The target is the chromosome partitioning protein ParB from Vibrio cholerae.

Target sequence: MNPQHQIVILKSFCLTNRQLVATGEIPYAQRIFNSWDLETSNTIEIETSEGRFLVDKKLNDVISDEYIIDINGRLSLNHIQRLPNKLAVVFGNSTVEVSEEDIKVIGRIAVALERI

Starting minibinder: SKQTLPDGTTIQRYRATPLDPGKRELAIVEVIKDGKPLMKEFGNPEEVSKKNRELREAIVREAIESLQ

Folding the sequences together gives this model.
Amino acid sequence: MNPQHQIVILKSFCLTNRQLVATGEIPYAQRIFNSWDLETSNTIEIETSEGRFLVDKKLNDVISDEYIIDINGRLSLNHIQRLPNKLAVVFGNSTVEVSEEDIKVIGRIAVALERI
Amino acid sequence: SKQTLPDGTTIQRYRATPLDPGKRELAIVEVIKDGKPLMKEFGNPEEVSKKNRELREAIVREAIESLQ
């Protein structure tokens, strides 16, 4: 077997109306993920109004980074900062402090895909 | 920009930028046929050059064959 020709299949979604809508499956060459040290079993592709991303669902703890989050069943992509015993969610030009219990983190933005 | 090959296959290129420090950017080619993405593939942006067009085309062809 030639490892450079191995294929992995990622589930793909579109984030629209604050919901993830499944859009299918996308084959990727395995070697792409090897270079980023990403586990394909935890990775999905999401198209949003802000761009297309690979999202790593394995994250256990939130640090200062970009995330897909769920607040009361409504999904969005936001920058989050870890504070003592709370999180700060950036909404455009505003930052809102929330309790960790009030949001569910779906995954971290691991790779941004820019059309060129 | 999107390229359309003579057989109607469309190629969309991406710059893939990992957010983790120390991880490499990659140039990725998405092959689209009949409106369906067939394959994403390719290497390091520093290694993607105009002189290596034949290699990229071979990789795309191989990806199509491996999925079909």

Every structure and change in binding here is predicted by a computer model, not measured.

## Round 1

The binder's Ile28 rests against target Ile32, and its Met39 against target Ile7, Tyr28 and Ala29. Is Ile28→Leu/Met39→Tyr an upgrade?

No, the prediction is more of a sidegrade, so the starting design remains the reference, the design each mutation is made on and judged against. Leu28 keeps the Ile32 contact, while Tyr39 only grazes target Pro27. The contacts don't explain why the lost packing costs so little.

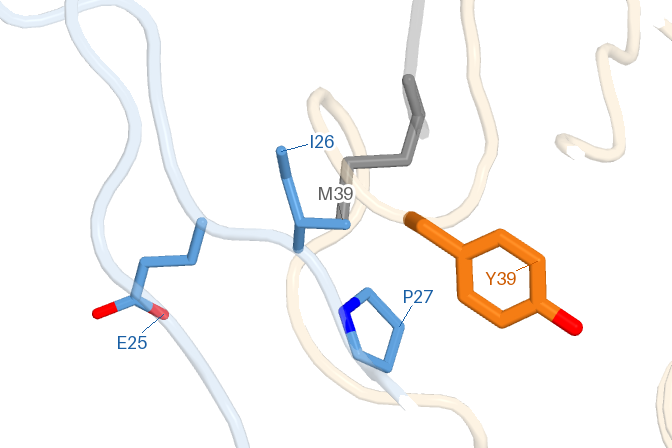
Met39→Tyr near target Glu25, Ile26 and Pro27, with the old binder overlaid on the new pose, the old side chain gray, the new orange and target residues blue. Throughout, dashed lines are the polar contacts of just the one model drawn; the text follows the consensus of the predictions, so the two can differ.

## Round 2

In the binder's helix, Ser66 has no steady target contact and Leu67 touches target Pro27. Is Ser66→Lys/Leu67→Met better, worse or equivalent?

Equivalent, as modelled, and the reference stays. Neither new residue holds on to the target, suggesting that Leu67's contact is dispensable.

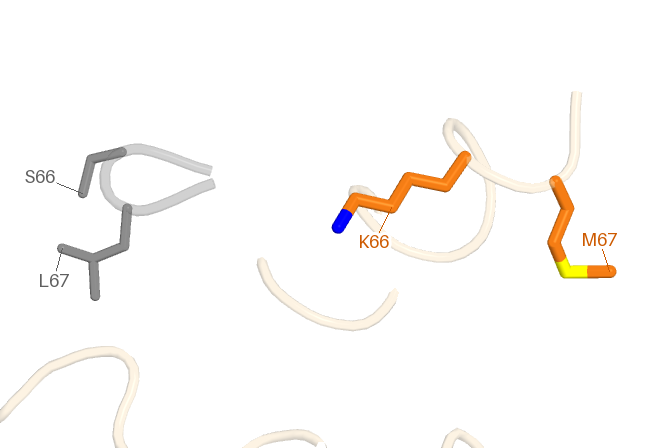
Ser66→Lys/Leu67→Met, with the old binder overlaid on the new pose and no target residue near enough to draw.

## Round 3

Leu38, on the binder's fourth strand, just brushes target Pro27. Would Leu38→Phe be a step backward?

No, it is a predicted step forward and becomes the reference. Phe38 packs against target Ile7, Pro27 and Ala29, and neighbouring Met39 gains target Ile26. The larger ring probably covers a hydrophobic patch that leucine hardly reaches.

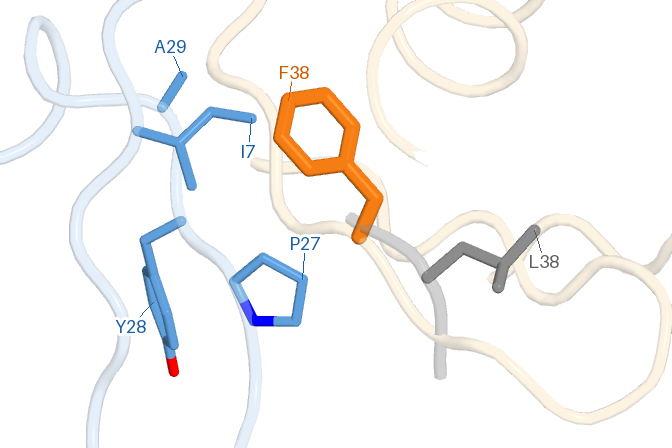
Leu38→Phe beside target Ile7, Pro27, Tyr28 and Ala29.

## Round 4

Binder Glu41, on the fourth strand, forms a salt bridge with target Arg31, while helical Glu62 currently has no stable target contact. Is Glu41→Leu/Glu62→Tyr an upgrade?

No, a computed downgrade. Leu41 loses the bridge and merely skims target Ala29 and Ile32. Tyr62 reaches target Ile7, while binder Phe38 loses Ile7 and Pro27. Either the missing charge pair or the disturbed packing could be responsible.

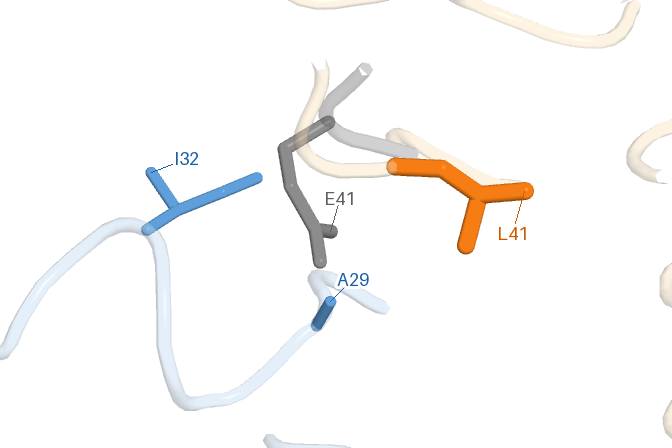
Glu41→Leu near target Ala29 and Ile32, with the old binder overlaid on the new pose.

## Round 5

Arg13, on the binder's second strand, meets target Ile116 through packing and a backbone hydrogen bond. Helical Ala58 makes no lasting contact. Does Arg13→Pro/Ala58→Glu give a better, worse or equivalent binder?

A better one, by prediction, and both mutations join the reference. Pro13 keeps both interactions and Glu58 gains none, so contacts don't explain the gain. Proline may stiffen the strand in a useful shape, but neither mutation is tested alone.

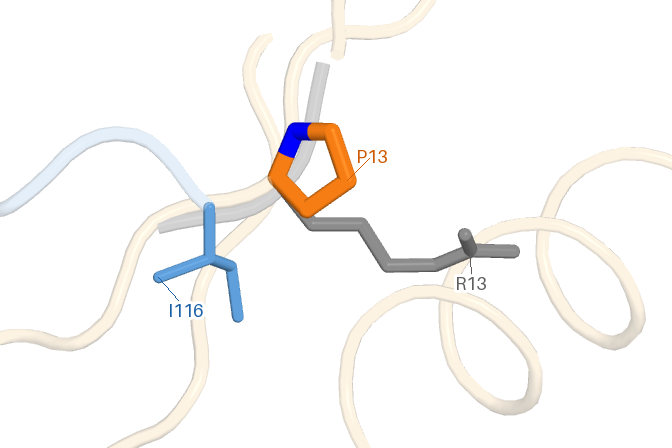
Arg13→Pro beside target Ile116.

## Round 6

Pro18 ends the binder's second strand, against target Trp36. Would Pro18→Ala set the binder back?

No, in the model it is more like standing still, and Pro18 stays. Alanine also touches Trp36, though binder Leu19 loses target Glu66. A small side chain seems sufficient here.

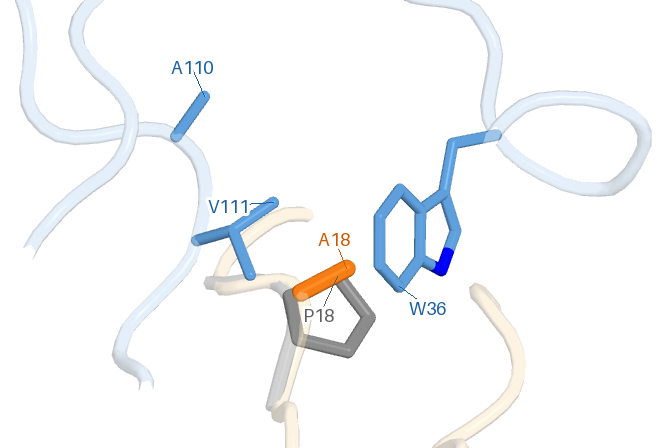
Pro18→Ala near target Trp36, Ala110 and Val111.

## Round 7

Leu26, on the binder's third strand, nestles against target Ile32 and Trp36. Helical Ile59 has no steady partner on the target. Is Leu26→Ile/Ile59→Phe an upgrade?

No, a predicted downgrade. Binder Ile26 keeps both contacts and Phe59 makes none, but Phe38 loses target Ile7 and Ala29. A bulkier helix residue might shift the binder's own packing, though this pair cannot assign blame.

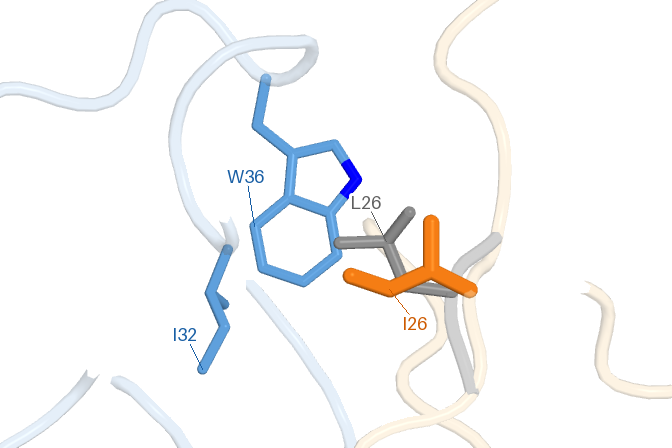
Leu26→Ile beside target Ile32 and Trp36.

## Round 8

Take binder Leu26 again, lying against target Ile32 and Trp36. How does Leu26→His rate: better, worse or equivalent?

Worse, as computed. Histidine retains Trp36 but loses Ile32. Its polar ring is probably a poor match for this hydrophobic surface.

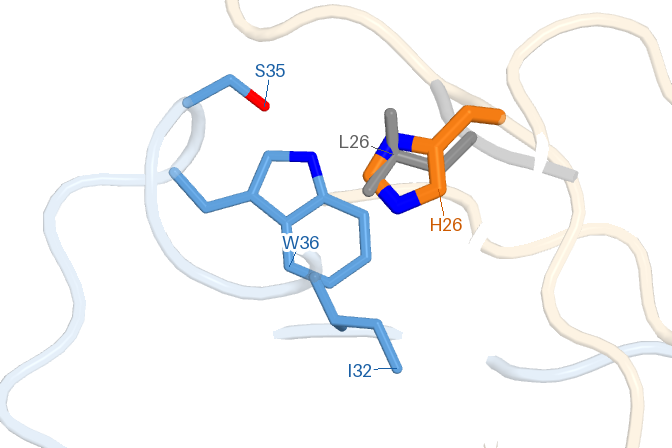
Leu26→His near target Ile32, Ser35 and Trp36.

## Round 9

Binder Arg15, on the second strand, pairs its backbone with target Glu114, and Phe38 covers target Ile7, Pro27 and Ala29. Would Arg15→Glu/Phe38→Asn be a step backward?

Yes, predicted binding worsens. Glu15 keeps the backbone bond and touches target Ile116, but puts a negative charge beside Glu114. Asn38 retains only Pro27. Repulsion and lost hydrophobic cover may both contribute.

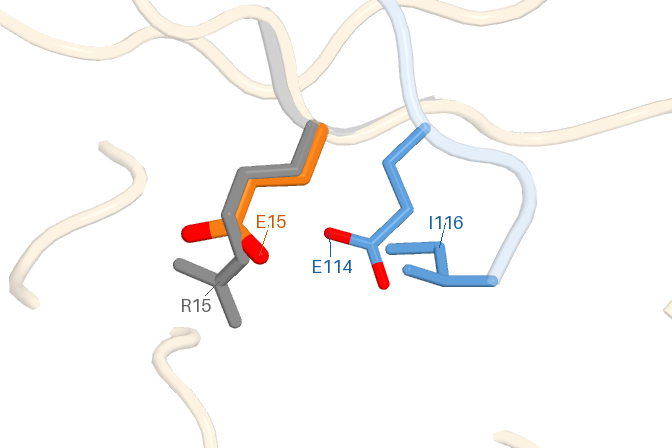
Arg15→Glu beside target Glu114 and Ile116.

## Round 10

Binder Met39 now packs against target Ile26 and Tyr28, and its backbone hydrogen-bonds to target Pro27 and Ala29. Is Met39→Thr an upgrade?

No, a downgrade in the model. Thr39 touches Tyr28 and hydrogen-bonds to Pro27, but the backbone-to-backbone pairing is gone, and binder Ile28, Pro37 and Phe38 lose packing. A short, branched side chain may seat the fourth strand less well.

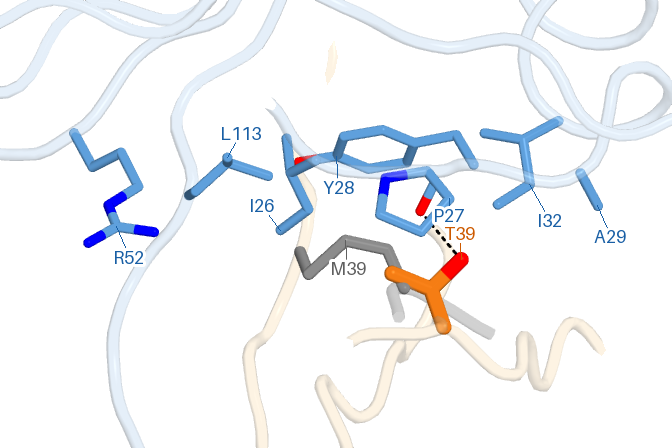
Met39→Thr with nearby target residues including Ile26, Pro27, Tyr28 and Ala29.

## Round 11

Binder Pro18 leans on target Trp36, while Ile59 has no regular target contact. Is Pro18→Leu/Ile59→Phe better, worse or equivalent?

The prediction is a worse binder. Leu18 keeps Trp36 and Phe59 adds no contact, but in the adjoining loop Leu19 loses target Glu66 and Val111, and Lys23 loses Trp36. Leucine may crowd that loop, although Phe59, shared with round 7, is also suspect.

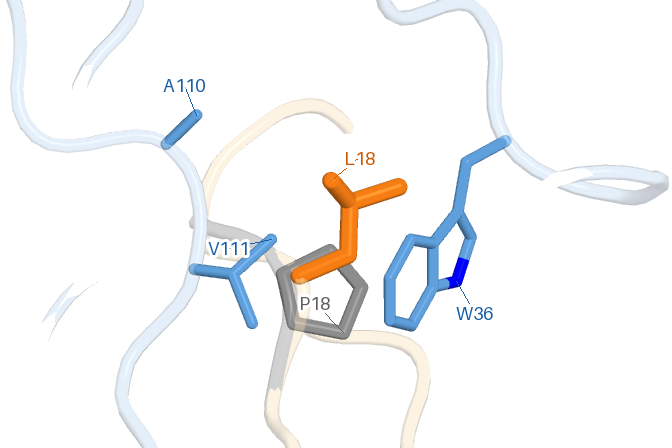
Pro18→Leu near target Trp36, Ala110 and Val111.

## Round 12

Glu30, on the binder's third strand, forms a salt bridge with target Arg52. Would Glu30→Gln lose ground?

No, computed binding roughly stands still, and the reference keeps Glu30. Glutamine only grazes target Ile26 and Arg52. The bridge seems to add little, perhaps because water competes for both charges.

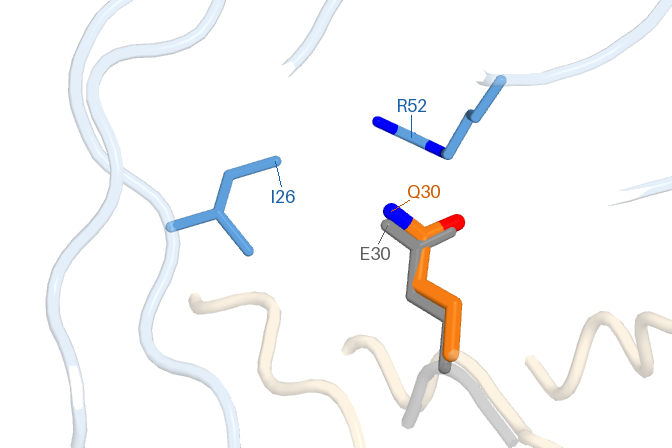
Glu30→Gln near target Ile26 and Arg52.

## Round 13

Binder Met39 still touches target Ile26 and Tyr28 and pairs with the backbone of Pro27 and Ala29. Is Met39→Tyr, by itself, an upgrade?

No, a large predicted downgrade. Tyr39 packs only against Pro27 and loses its backbone bonds, while binder Phe38 loses its whole patch. New hydrogen bonds from binder Lys40 don't compensate. The ring probably displaces the strand. That may have mattered less in round 1, where Ile28 also changed and neither Phe38 nor Met39's backbone pairing was there to lose.

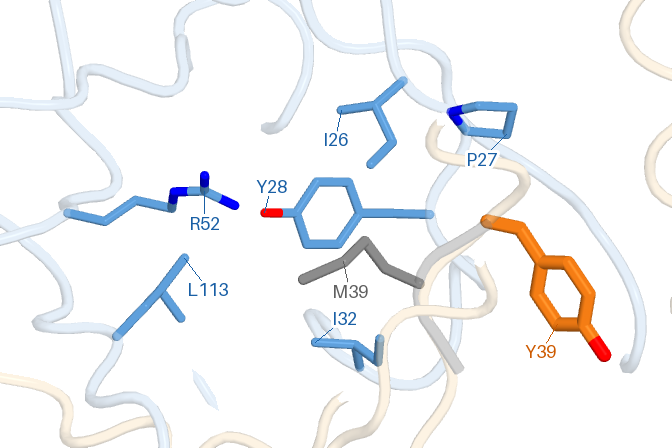
Met39→Tyr with nearby target residues including Ile26, Pro27 and Tyr28.

## Round 14

Binder Leu26 contacts target Ile32 and Trp36, and Met39 lies along target Ile26 through Ala29. Does Leu26→Ile/Met39→Glu come out better, worse or equivalent?

Far worse, as modelled. The isoleucine preserves both contacts. Glu39 keeps target Tyr28, but loses the backbone pairing and target Ile26, and sits near target Glu45. A charge in a hydrophobic site, beside a like charge, is the likelier culprit.

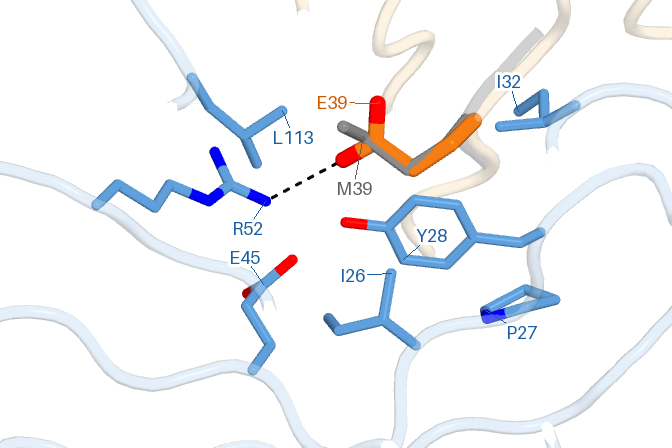
Met39→Glu with nearby target residues including Ile26, Tyr28 and Glu45.

## Round 15

Binder Tyr14 hydrogen-bonds to target Arg52 and Arg115 and packs against both, plus Leu113 and Glu114. Binder Lys40 skims target Ala29 and Ile32. Would Tyr14→Arg/Lys40→Ile be a step backward?

Yes, binding is expected to worsen. Arg14 keeps much of the packing and bonds to Leu113's backbone, but trades its hydrogen bonds with the arginines for a positive charge beside them. Ile40 is as peripheral as lysine, so repulsion at position 14 is the plausible cause.

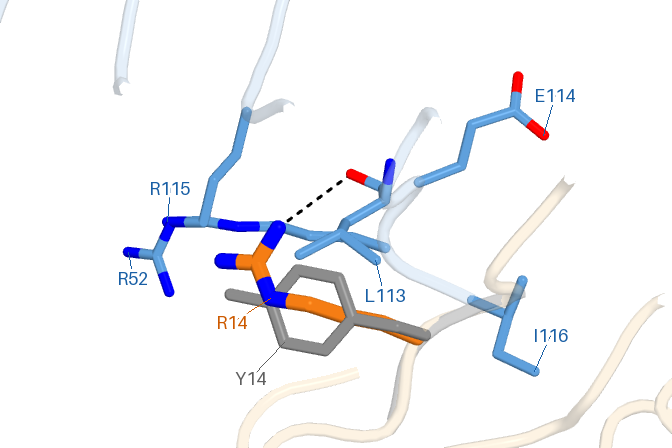
Tyr14→Arg near target Arg52 and Leu113 through Ile116.

## Round 16

Binder Thr17 shares a backbone hydrogen bond with target Ala112, and Leu26 sits on target Ile32 and Trp36. Is Thr17→Phe/Leu26→Trp an upgrade?

No, a computed downgrade. Those contacts survive, Phe17 adds target Glu114, and Trp26 adds target Arg31 and a hydrogen bond to Ser35. Binder Phe38, however, loses target Ala29. The added contacts don't account for the result, but the extra bulk may strain the fit.

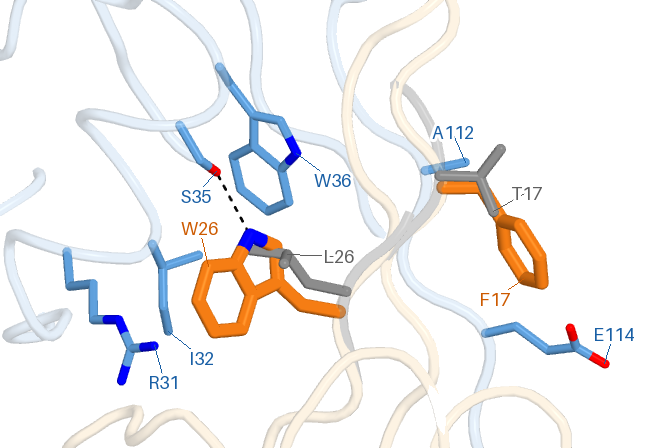
Thr17→Phe/Leu26→Trp near target Arg31, Ile32, Ser35, Trp36, Ala112 and Glu114.

## Round 17

In the binder, loop residue Lys23 lies against target Trp36, and Glu41 pairs with target Arg31. Is Lys23→Ala/Glu41→Asp better, worse or equivalent?

Worse, by prediction. Asp41 preserves the salt bridge, but Ala23 scarcely reaches Trp36, and binder Leu19 loses target Val111. Lysine's long chain may help seat the loop, though the shorter acid could matter too.

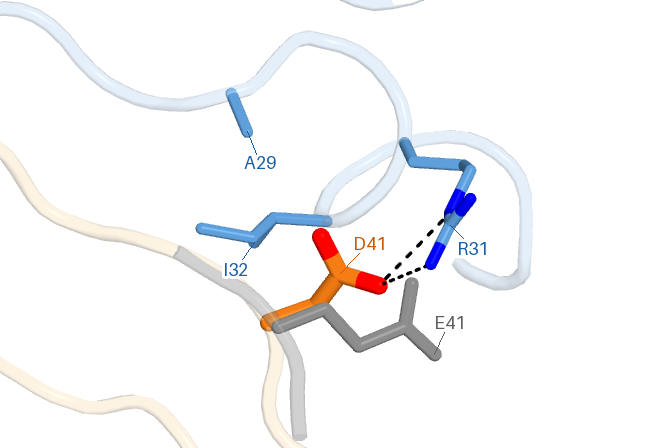
Glu41→Asp near target Ala29, Arg31 and Ile32.

## Round 18

Binder Arg15 holds target Glu114 through the backbone. Would Arg15→Phe be a step backward?

Yes, modelled binding worsens, although Phe15 keeps that bond and adds target Ile116. Arginine forms a salt bridge with Glu114 in several other designs, so its charge may help even without a steady bridge. That would also fit round 9.

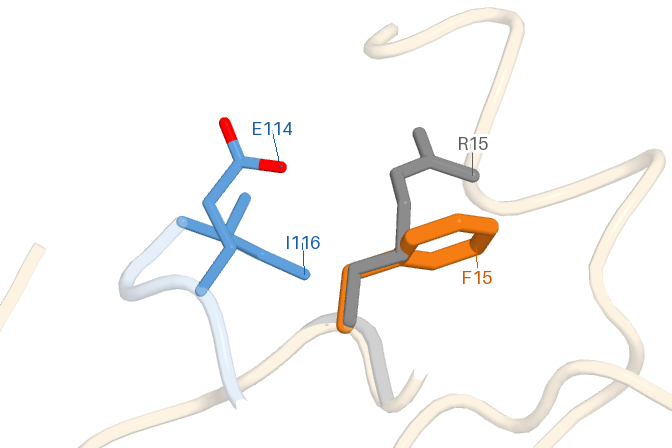
Arg15→Phe beside target Glu114 and Ile116.

## Round 19

Binder Leu26 rests on target Ile32 and Trp36, while helical Ala63 makes no consistent target contact. Is Leu26→Ile/Ala63→Val an upgrade?

Yes, a predicted upgrade, and both mutations enter the reference. Binder Ile26 keeps both contacts, Val63 makes none, and Met39 gains target Ile32. Subtle repacking may be responsible. Leu26→Ile fares badly with other partners in rounds 7 and 14, and is never tried alone, so the credit stays with the pair.

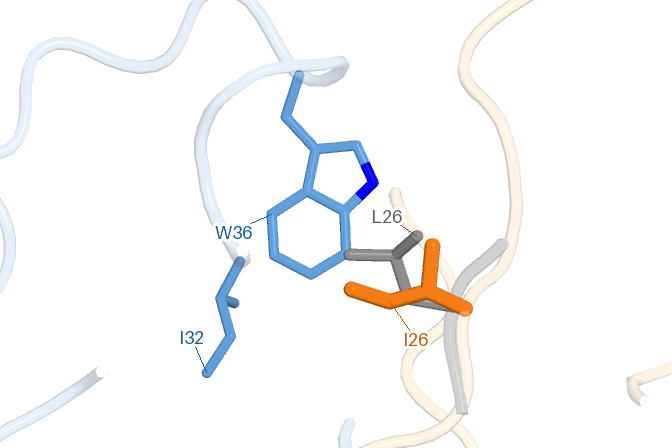
Leu26→Ile next to target Ile32 and Trp36.

## What the predictions favor

The best design carries Arg13→Pro/Leu26→Ile/Leu38→Phe/Ala58→Glu/Ala63→Val. It is predicted to bind far better than the start, with a confidently modelled interface.

Final sequence: SKQTLPDGTTIQPYRATPLDPGKREIAIVEVIKDGKPFMKEFGNPEEVSKKNRELREEIVREVIESLQ

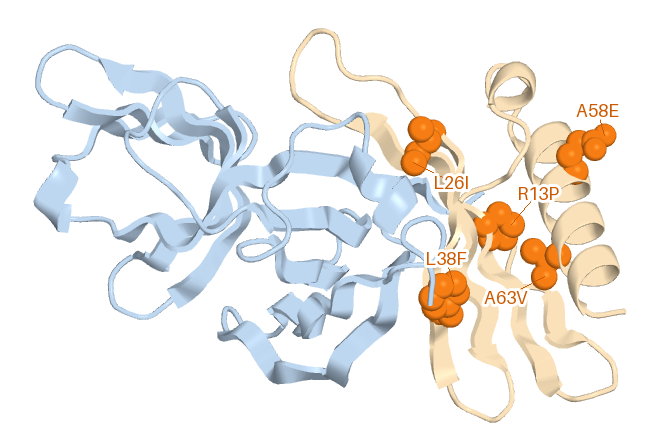
The final complex, with the target pale blue, the binder pale orange and side chains changed from the start as orange spheres.

The predictions favor a binder that pairs backbones with two stretches of ParB. Along target Ala110 to Ile116, they favor the binder's Tyr14 hydrogen-bonding to target Arg52 and Arg115, a positive residue at 15 near target Glu114, and compact proline or alanine at 18. Binder Leu19 supplies hydrophobic packing in the next loop.

Along target Pro27 to Ala29, they favor aromatic Phe38, the only gain traced to a single mutation, and flexible, nonpolar Met39. Target Ile32 and Trp36 appear to suit a medium aliphatic residue at binder position 26. Binder Lys23 against Trp36 and Glu41 facing target Arg31 also seem worth keeping, though that evidence comes from paired mutations.

The predictions argue against like charges beside the target's Glu45, Arg52, Glu114 and Arg115, against polar or oversized rings at binder position 26, and against replacements for Met39 that undo its backbone pairing or lift Phe38 off its hydrophobic patch.